Target, the prefoldin alpha subunit from Exobasidiomycetes (possibly a single domain of it): MSGSGQIDVGDLTPQQLLDVRQQLTSELQHLTASYGQLKAAQLKFKSCLDSLEEMGSKAEGKESLIPLSASLYVPGKLRNTQKVIVDVGTGYYIEKDIPSAQKMYKEKISFVQKSLDELQATIVRKEDNMKVVRDVLTVKAAQAKQQQELQQREQTGAPSQTS

Starting minibinder, 93 residues: NDELLRELEDLLDQRRAEAEERAEEARRSRDDPESFARKLREAERAEDQFFDAKQIYYRFLDEDLSPEEREEFEREYEEAKRAFDDFLRAVNQ

Predicted structure:
């Protein structure tokens, strides 16, 4: 009857439905853990971005005394070309100026966000599948119980039957 | 807080494992419809607690929550932990 080539969940046995249910639960836990790991990495990138912004803010305007001669000093400000060392992967570290490091972390954050969105969509789809499997199992359990009750009435002398 | 995140991840795994064990008990009871139905309800309750823990975990990870909202979700986490402990005691009696 089905033209789709896909197995209808209602055609599965209770044993098969329990197997699907267990597989979905395992997949959901794995996907949830992956989501948490990616979120933790994104939070670390955001923390790095915040630190870079603070470093740039605090370093400018710091005052010190600059010698002009052995006995003459003037107040001045250190003008920092602030640079940081970042991990660019493969175990290599590269010196970058603050704006370039900020851009790198912003791009990493955005890339991870795309992965988080894809994981969430997959998780929602599997949760919906789980709800369907649970509903079908409940119906099949109720049907089996009703059939057992009918068989018990037949064995103990059914007072009235409709056939 | 990395320690709390690790605790939340452990809680999720424990609830997943409990849901799997309840489903396996239902599988062992499948030839007795009354026991099968009862064990399925136990498995469903364990799965609901797993789904609740997932929602708490997501909300705790949510950066958009205010500190006040995070404190509320942490209280919900402790409440969910107690409910799971109560569930385990009921099933093991």

All structures and binding effects described here, however plausible, were computed and not measured.

## Round 1: positions 36 and 63

Two swaps were made together in the starting binder, F to P at position 36 and E to P at position 63, and the variant scored far below the start. Binder F36, in helix 2, had rested against target P14, L18 and A141, while E63, in the loop after that helix, had leaned on target L43. With the prolines in place, the binder could not be positioned reliably. Proline lacks both the broad ring of phenylalanine and the backbone NH that a helix needs, so position 36 was the likelier culprit, though neither swap was tested alone. The starting design remained the reference.

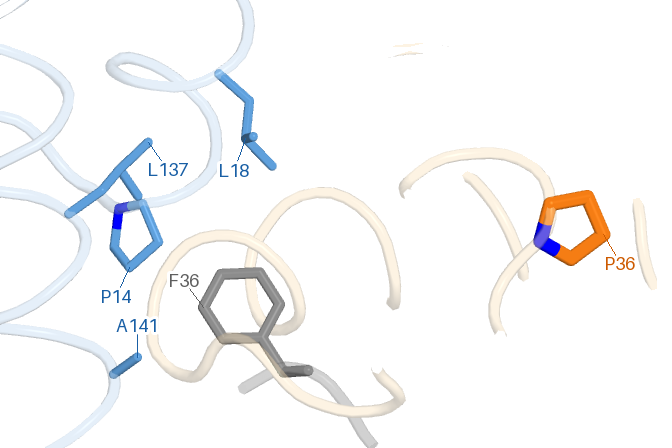
F to P at binder position 36, overlaid on the earlier pose near target P14, L18, L137 and A141, with the old side chain gray, the new one orange and the target's residues blue. In every panel, a dashed line is a polar contact in that particular model; the text counts only contacts that most of the models share.

## Round 2: position 34

Swapping E to Q at position 34 left predicted affinity about the same. In helix 2, E34 had only grazed target Q148, and the glutamine lay against target K145 instead. The charge at this peripheral site seemed to matter little, and the swap was not kept.

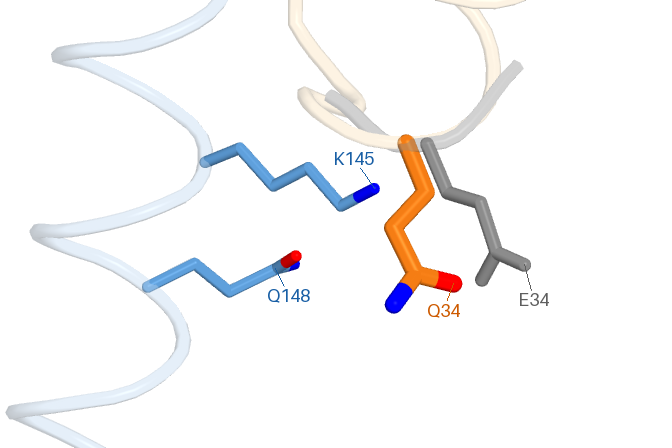
E to Q at binder position 34, beside target K145 and Q148.

## Round 3: position 61

With L to D at position 61, the modelled interface deteriorated sharply. L61, near the end of helix 2, had packed against target Y35 and K39, and the aspartate variant had no dependable placement. A nearby lysine might seem to invite an acid, but the leucine was probably using its hydrocarbon stem and the tyrosine ring, surfaces that a short, charged side chain covers poorly. The leucine stayed.

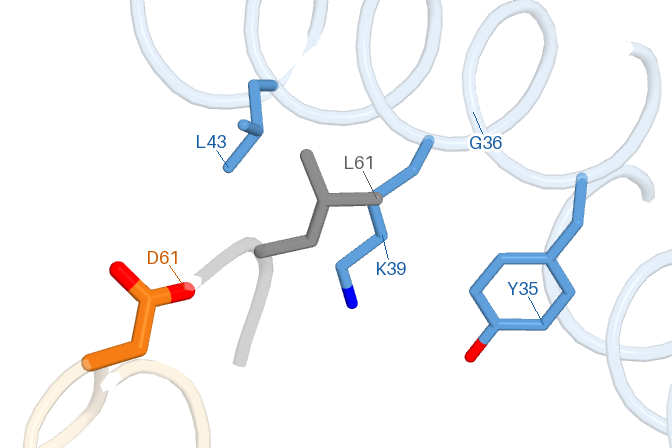
L to D at binder position 61, superposed on the earlier pose by target Y35, K39 and L43.

## Round 4: position 27

R to K at position 27 gave a better predicted binder. From helix 1, R27 had touched target Q15 and L18 and formed a salt bridge with target D19. The lysine gave up Q15, kept the L18 contact and the salt bridge, and added a hydrogen bond to target Q22. Binder A23 also settled against Q22, and binder E24 hydrogen-bonded to it. The slimmer cation may have let helix 1 sit more snugly without sacrificing the charge pair. This variant became the reference.

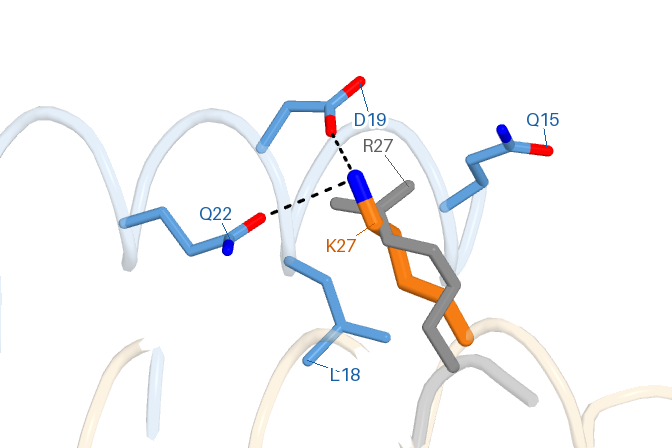
R to K at binder position 27, among target Q15, L18, D19 and Q22.

## Round 5: position 48

The swap of D to P at position 48 was expected to reduce affinity greatly. D48 had made a salt bridge with target R134 from the middle of helix 2, and the proline variant yielded no trustworthy complex. Losing the charge and kinking the main binding helix could each have contributed. The reference was unchanged.

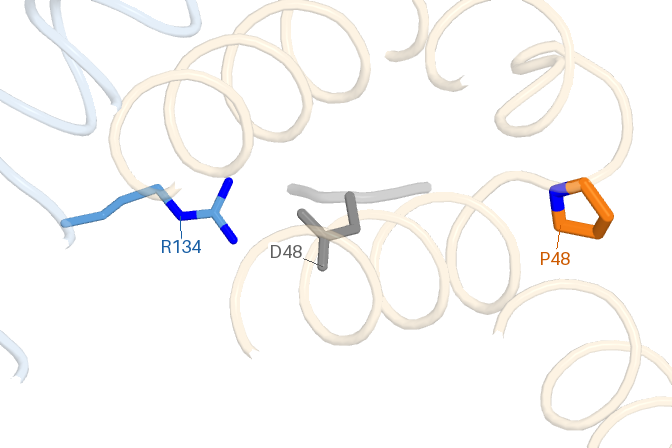
D to P at binder position 48, set onto the earlier pose next to target R134.

## Round 6: positions 33 and 50

P to S at position 33, paired with F to H at position 50, made a much poorer predicted binder. At the start of helix 2, P33 had nestled against target A144, K145 and Q148. Farther along, F50 had covered target T25, L28 and Q29. How the variant would sit was left uncertain. Both swaps put a more polar side chain at a packing site, which could account for the loss, but their shares could not be separated. Neither was carried forward.

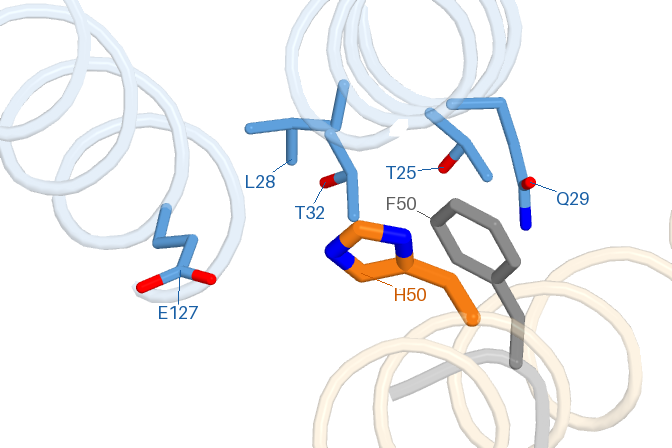
F to H at binder position 50, with target T25, L28, Q29, T32 and E127.

## Round 7: position 40

After L to D at position 40, the design scored below the reference. L40, in helix 2, had packed on target L137. The aspartate found no lasting partner, and the binder adopted a different pose. A plausible reading is that a negative charge was costly to bury beside the target's leucine. The swap was dropped.

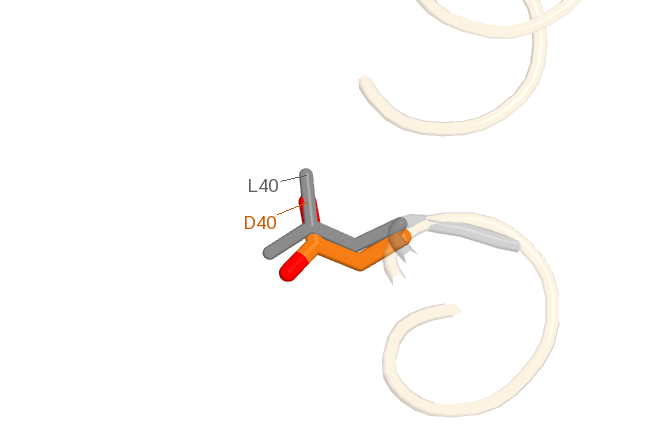
L to D at binder position 40, with the old binder laid onto the new pose and no target residue near enough to draw.

## Round 8: position 19

A to T at position 19 was expected to make a far weaker binder. A19, in helix 1, had only brushed target T25, yet the threonine variant could not be placed with confidence. So light a contact did not explain so large an effect. Threonine's branched side chain may have been too bulky here, or less comfortable in a helix. The alanine was retained.

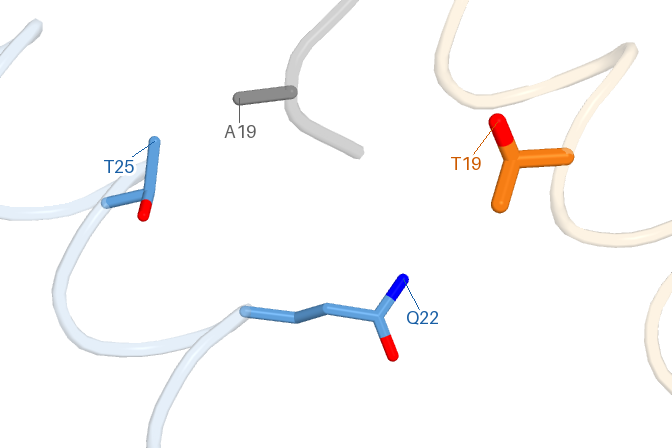
A to T at binder position 19, overlaid on the earlier pose near target Q22 and T25.

## Round 9: position 37

The design with A to E at position 37 scored roughly level with the reference. A37, in helix 2, had scarcely reached target A141, whereas the glutamate packed on it and formed a salt bridge with target K145. Elsewhere, binder D13 and R16 gained hydrogen bonds to target Q29 and binder E63 met target K46, while a backbone hydrogen bond between binder E20 and target Q22 disappeared. The additions brought no clear benefit, perhaps because polar pairs near the rim compete with water. The swap was not adopted.

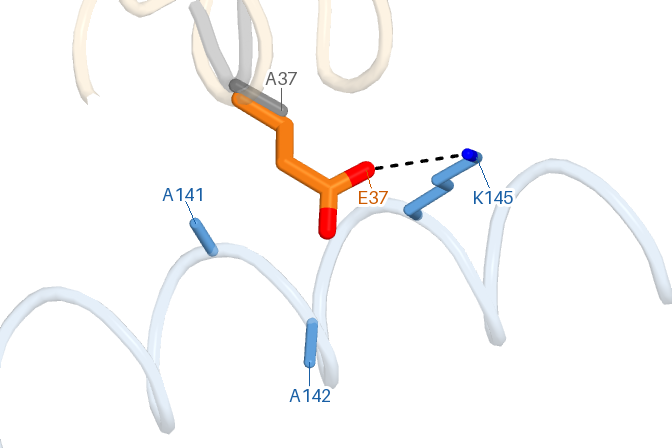
A to E at binder position 37, facing target A141, A142 and K145.

## Round 10: position 51

Under F to Q at position 51, the modelled interface deteriorated severely. F51, in helix 2, had lain against target L28 and M130, and no convincing arrangement emerged without it. Those nonpolar side chains probably needed a hydrophobic cover that a flexible amide could not supply. The reference stood.

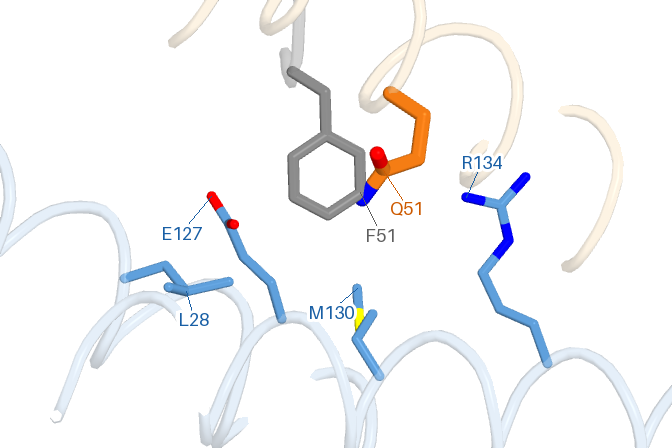
F to Q at binder position 51, superposed on the earlier pose among target L28, E127, M130 and R134.

## Round 11: positions 16 and 40

Combining R to I at position 16 with L to N at position 40 made little difference to predicted affinity. In helix 1, I16 packed on target T25 and Q29 as the arginine had. N40 traded the contact with target L137 for hydrogen bonds to target R21 and T138. Binder R30, E44 and F51 picked up contacts with target L18, R134 and K131, respectively, while binder E20 and A23 lost theirs with target Q22, and binder F36 left target P14.

Set beside round 7, this suggested that position 40 could accept a neutral polar group with bonding partners more readily than an acid, although I16 might have masked a cost. Neither swap was kept.

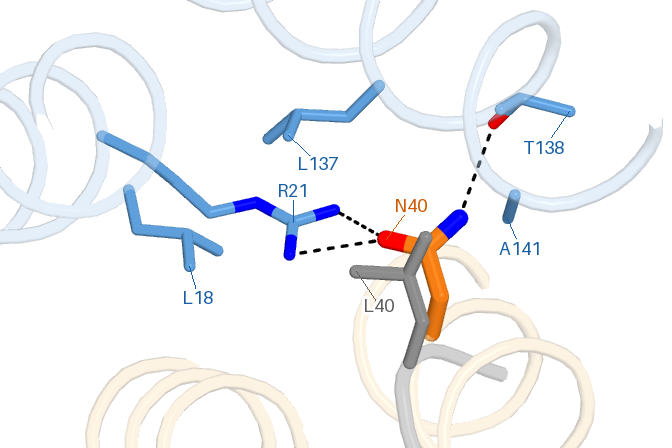
L to N at binder position 40, surrounded by target L18, R21, L137, T138 and A141.

## Round 12: position 33

P to Y at position 33 scored far below the reference. The proline's fit against target A144, K145 and Q148 gave way to a complex with no reliable geometry. Since the serine variant of round 6 had also fared badly, albeit with a second swap, bulk might not have been the whole problem. Proline's compact ring and its suitability for starting a helix may both have mattered, and it stayed.

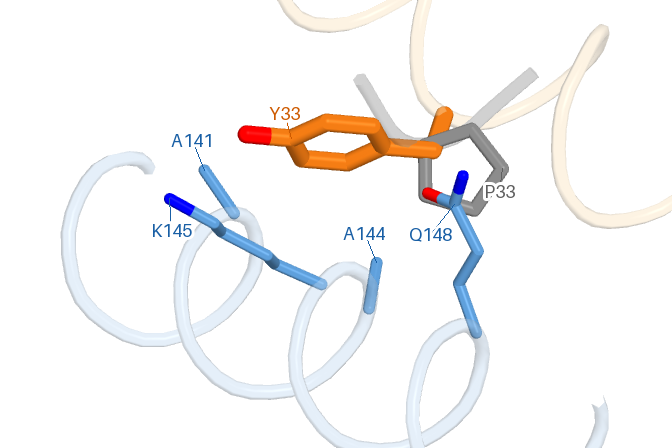
P to Y at binder position 33, near target A141, A144, K145 and Q148.

## Round 13: position 30

Swapping R to E at position 30 was expected to enhance affinity. In the loop between helices 1 and 2, both side chains hydrogen-bonded to target Q15 and packed against it, so the contacts did not explain the gain. The reversed charge may have eased repulsion among the binder's own nearby basic residues. E30 joined K27 in the new reference.

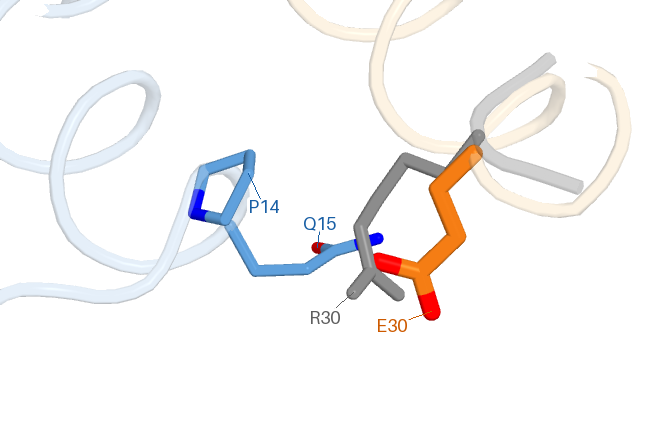
R to E at binder position 30, next to target P14 and Q15.

## Round 14: position 23

A to K at position 23 produced a poorer predicted binder. A23, in helix 1, had packed on target Q22. The lysine reached target L18 and R21 as well, and binder E20 came to rest on Q22. Despite the wider contact, a long cation beside the target's arginine probably brought crowding and repulsion. The swap was discarded.

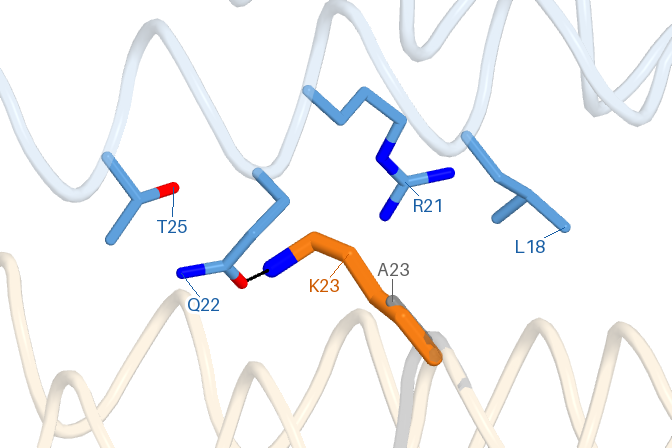
A to K at binder position 23, against target L18, R21, Q22 and T25.

## Round 15: positions 44 and 54

With E to D at position 44 and K to R at position 54, both in helix 2, the modelled interface improved. E44 had packed on target R134 and hydrogen-bonded to target T138. The shorter D44 gave up T138 but formed salt bridges with target R21 and R134, keeping the R134 packing and adding a backbone hydrogen bond there. R54 preserved the lysine's contact with target T32 and its salt bridge with target E127, and also reached target L28.

Binder E47 exchanged its salt bridge with target R21 for a hydrogen bond to target T25, binder A43 gained a backbone hydrogen bond to R21, and binder P33 packed on target K145. Binder L12 lost target T32, and binder E24 lost target Q22. Better charge pairing and broader packing were both plausible causes, and neither swap could be credited alone. Both were kept.

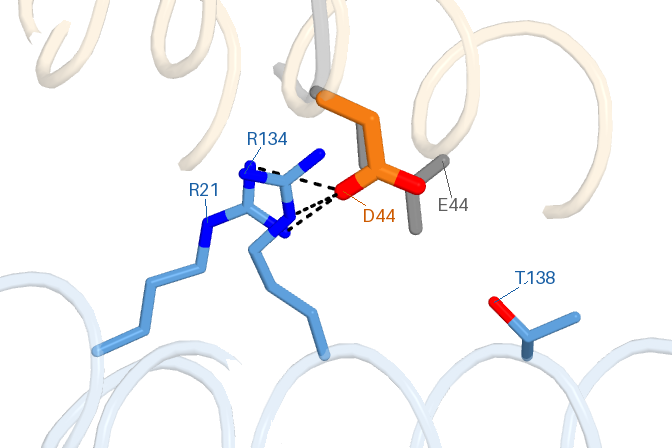
E to D at binder position 44, with target R21, R134 and T138.

## The resulting design

The round 15 variant was the best overall. It carried K27, E30, D44 and R54, and was expected to be a much stronger binder than the start, with a confidently modelled interface.

Final sequence: NDELLRELEDLLDQRRAEAEERAEEAKRSEDDPESFARKLREADRAEDQFFDARQIYYRFLDEDLSPEEREEFEREYEEAKRAFDDFLRAVNQ

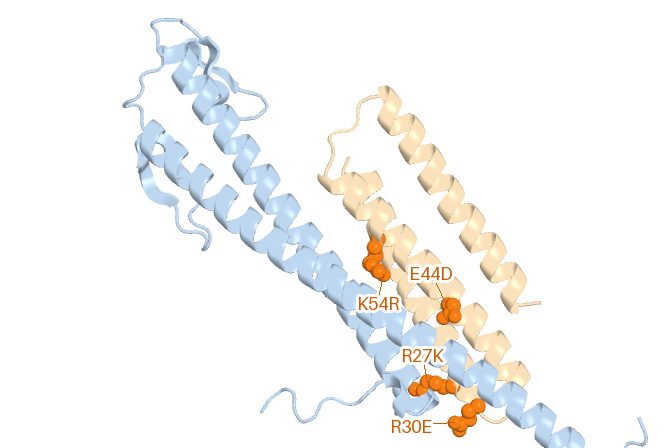
The final complex, with the target pale blue, the binder pale orange and the side chains that differ from the start as orange spheres.

## What the target wants

The predictions favored a long binder helix laying nonpolar side chains along the target's helices. The best support, from single swaps, was for P33 against target A144, K145 and Q148, F51 near target L28, E127 and M130, and L61 on target Y35. Binder F36, on target L18 and A141, and F50, on target T25 and Q29, also looked important but were only changed in pairs. Position 40 suited leucine, or possibly a neutral amide.

Around that packing, the predictions favored acids at binder positions 44 and 48 facing the target's R21 and R134, lysine at 27 for target D19 and Q22, arginine at 54 for target E127, and glutamate at 30 beside target Q15. Binder positions 19 and 23 did best as alanine.

They disfavored proline within helix 2, aspartate at packing positions 40 and 61, a polar replacement for F51, and lysine at 23 beside target R21. Added contacts at rim positions 34 and 37 offered no clear predicted gain.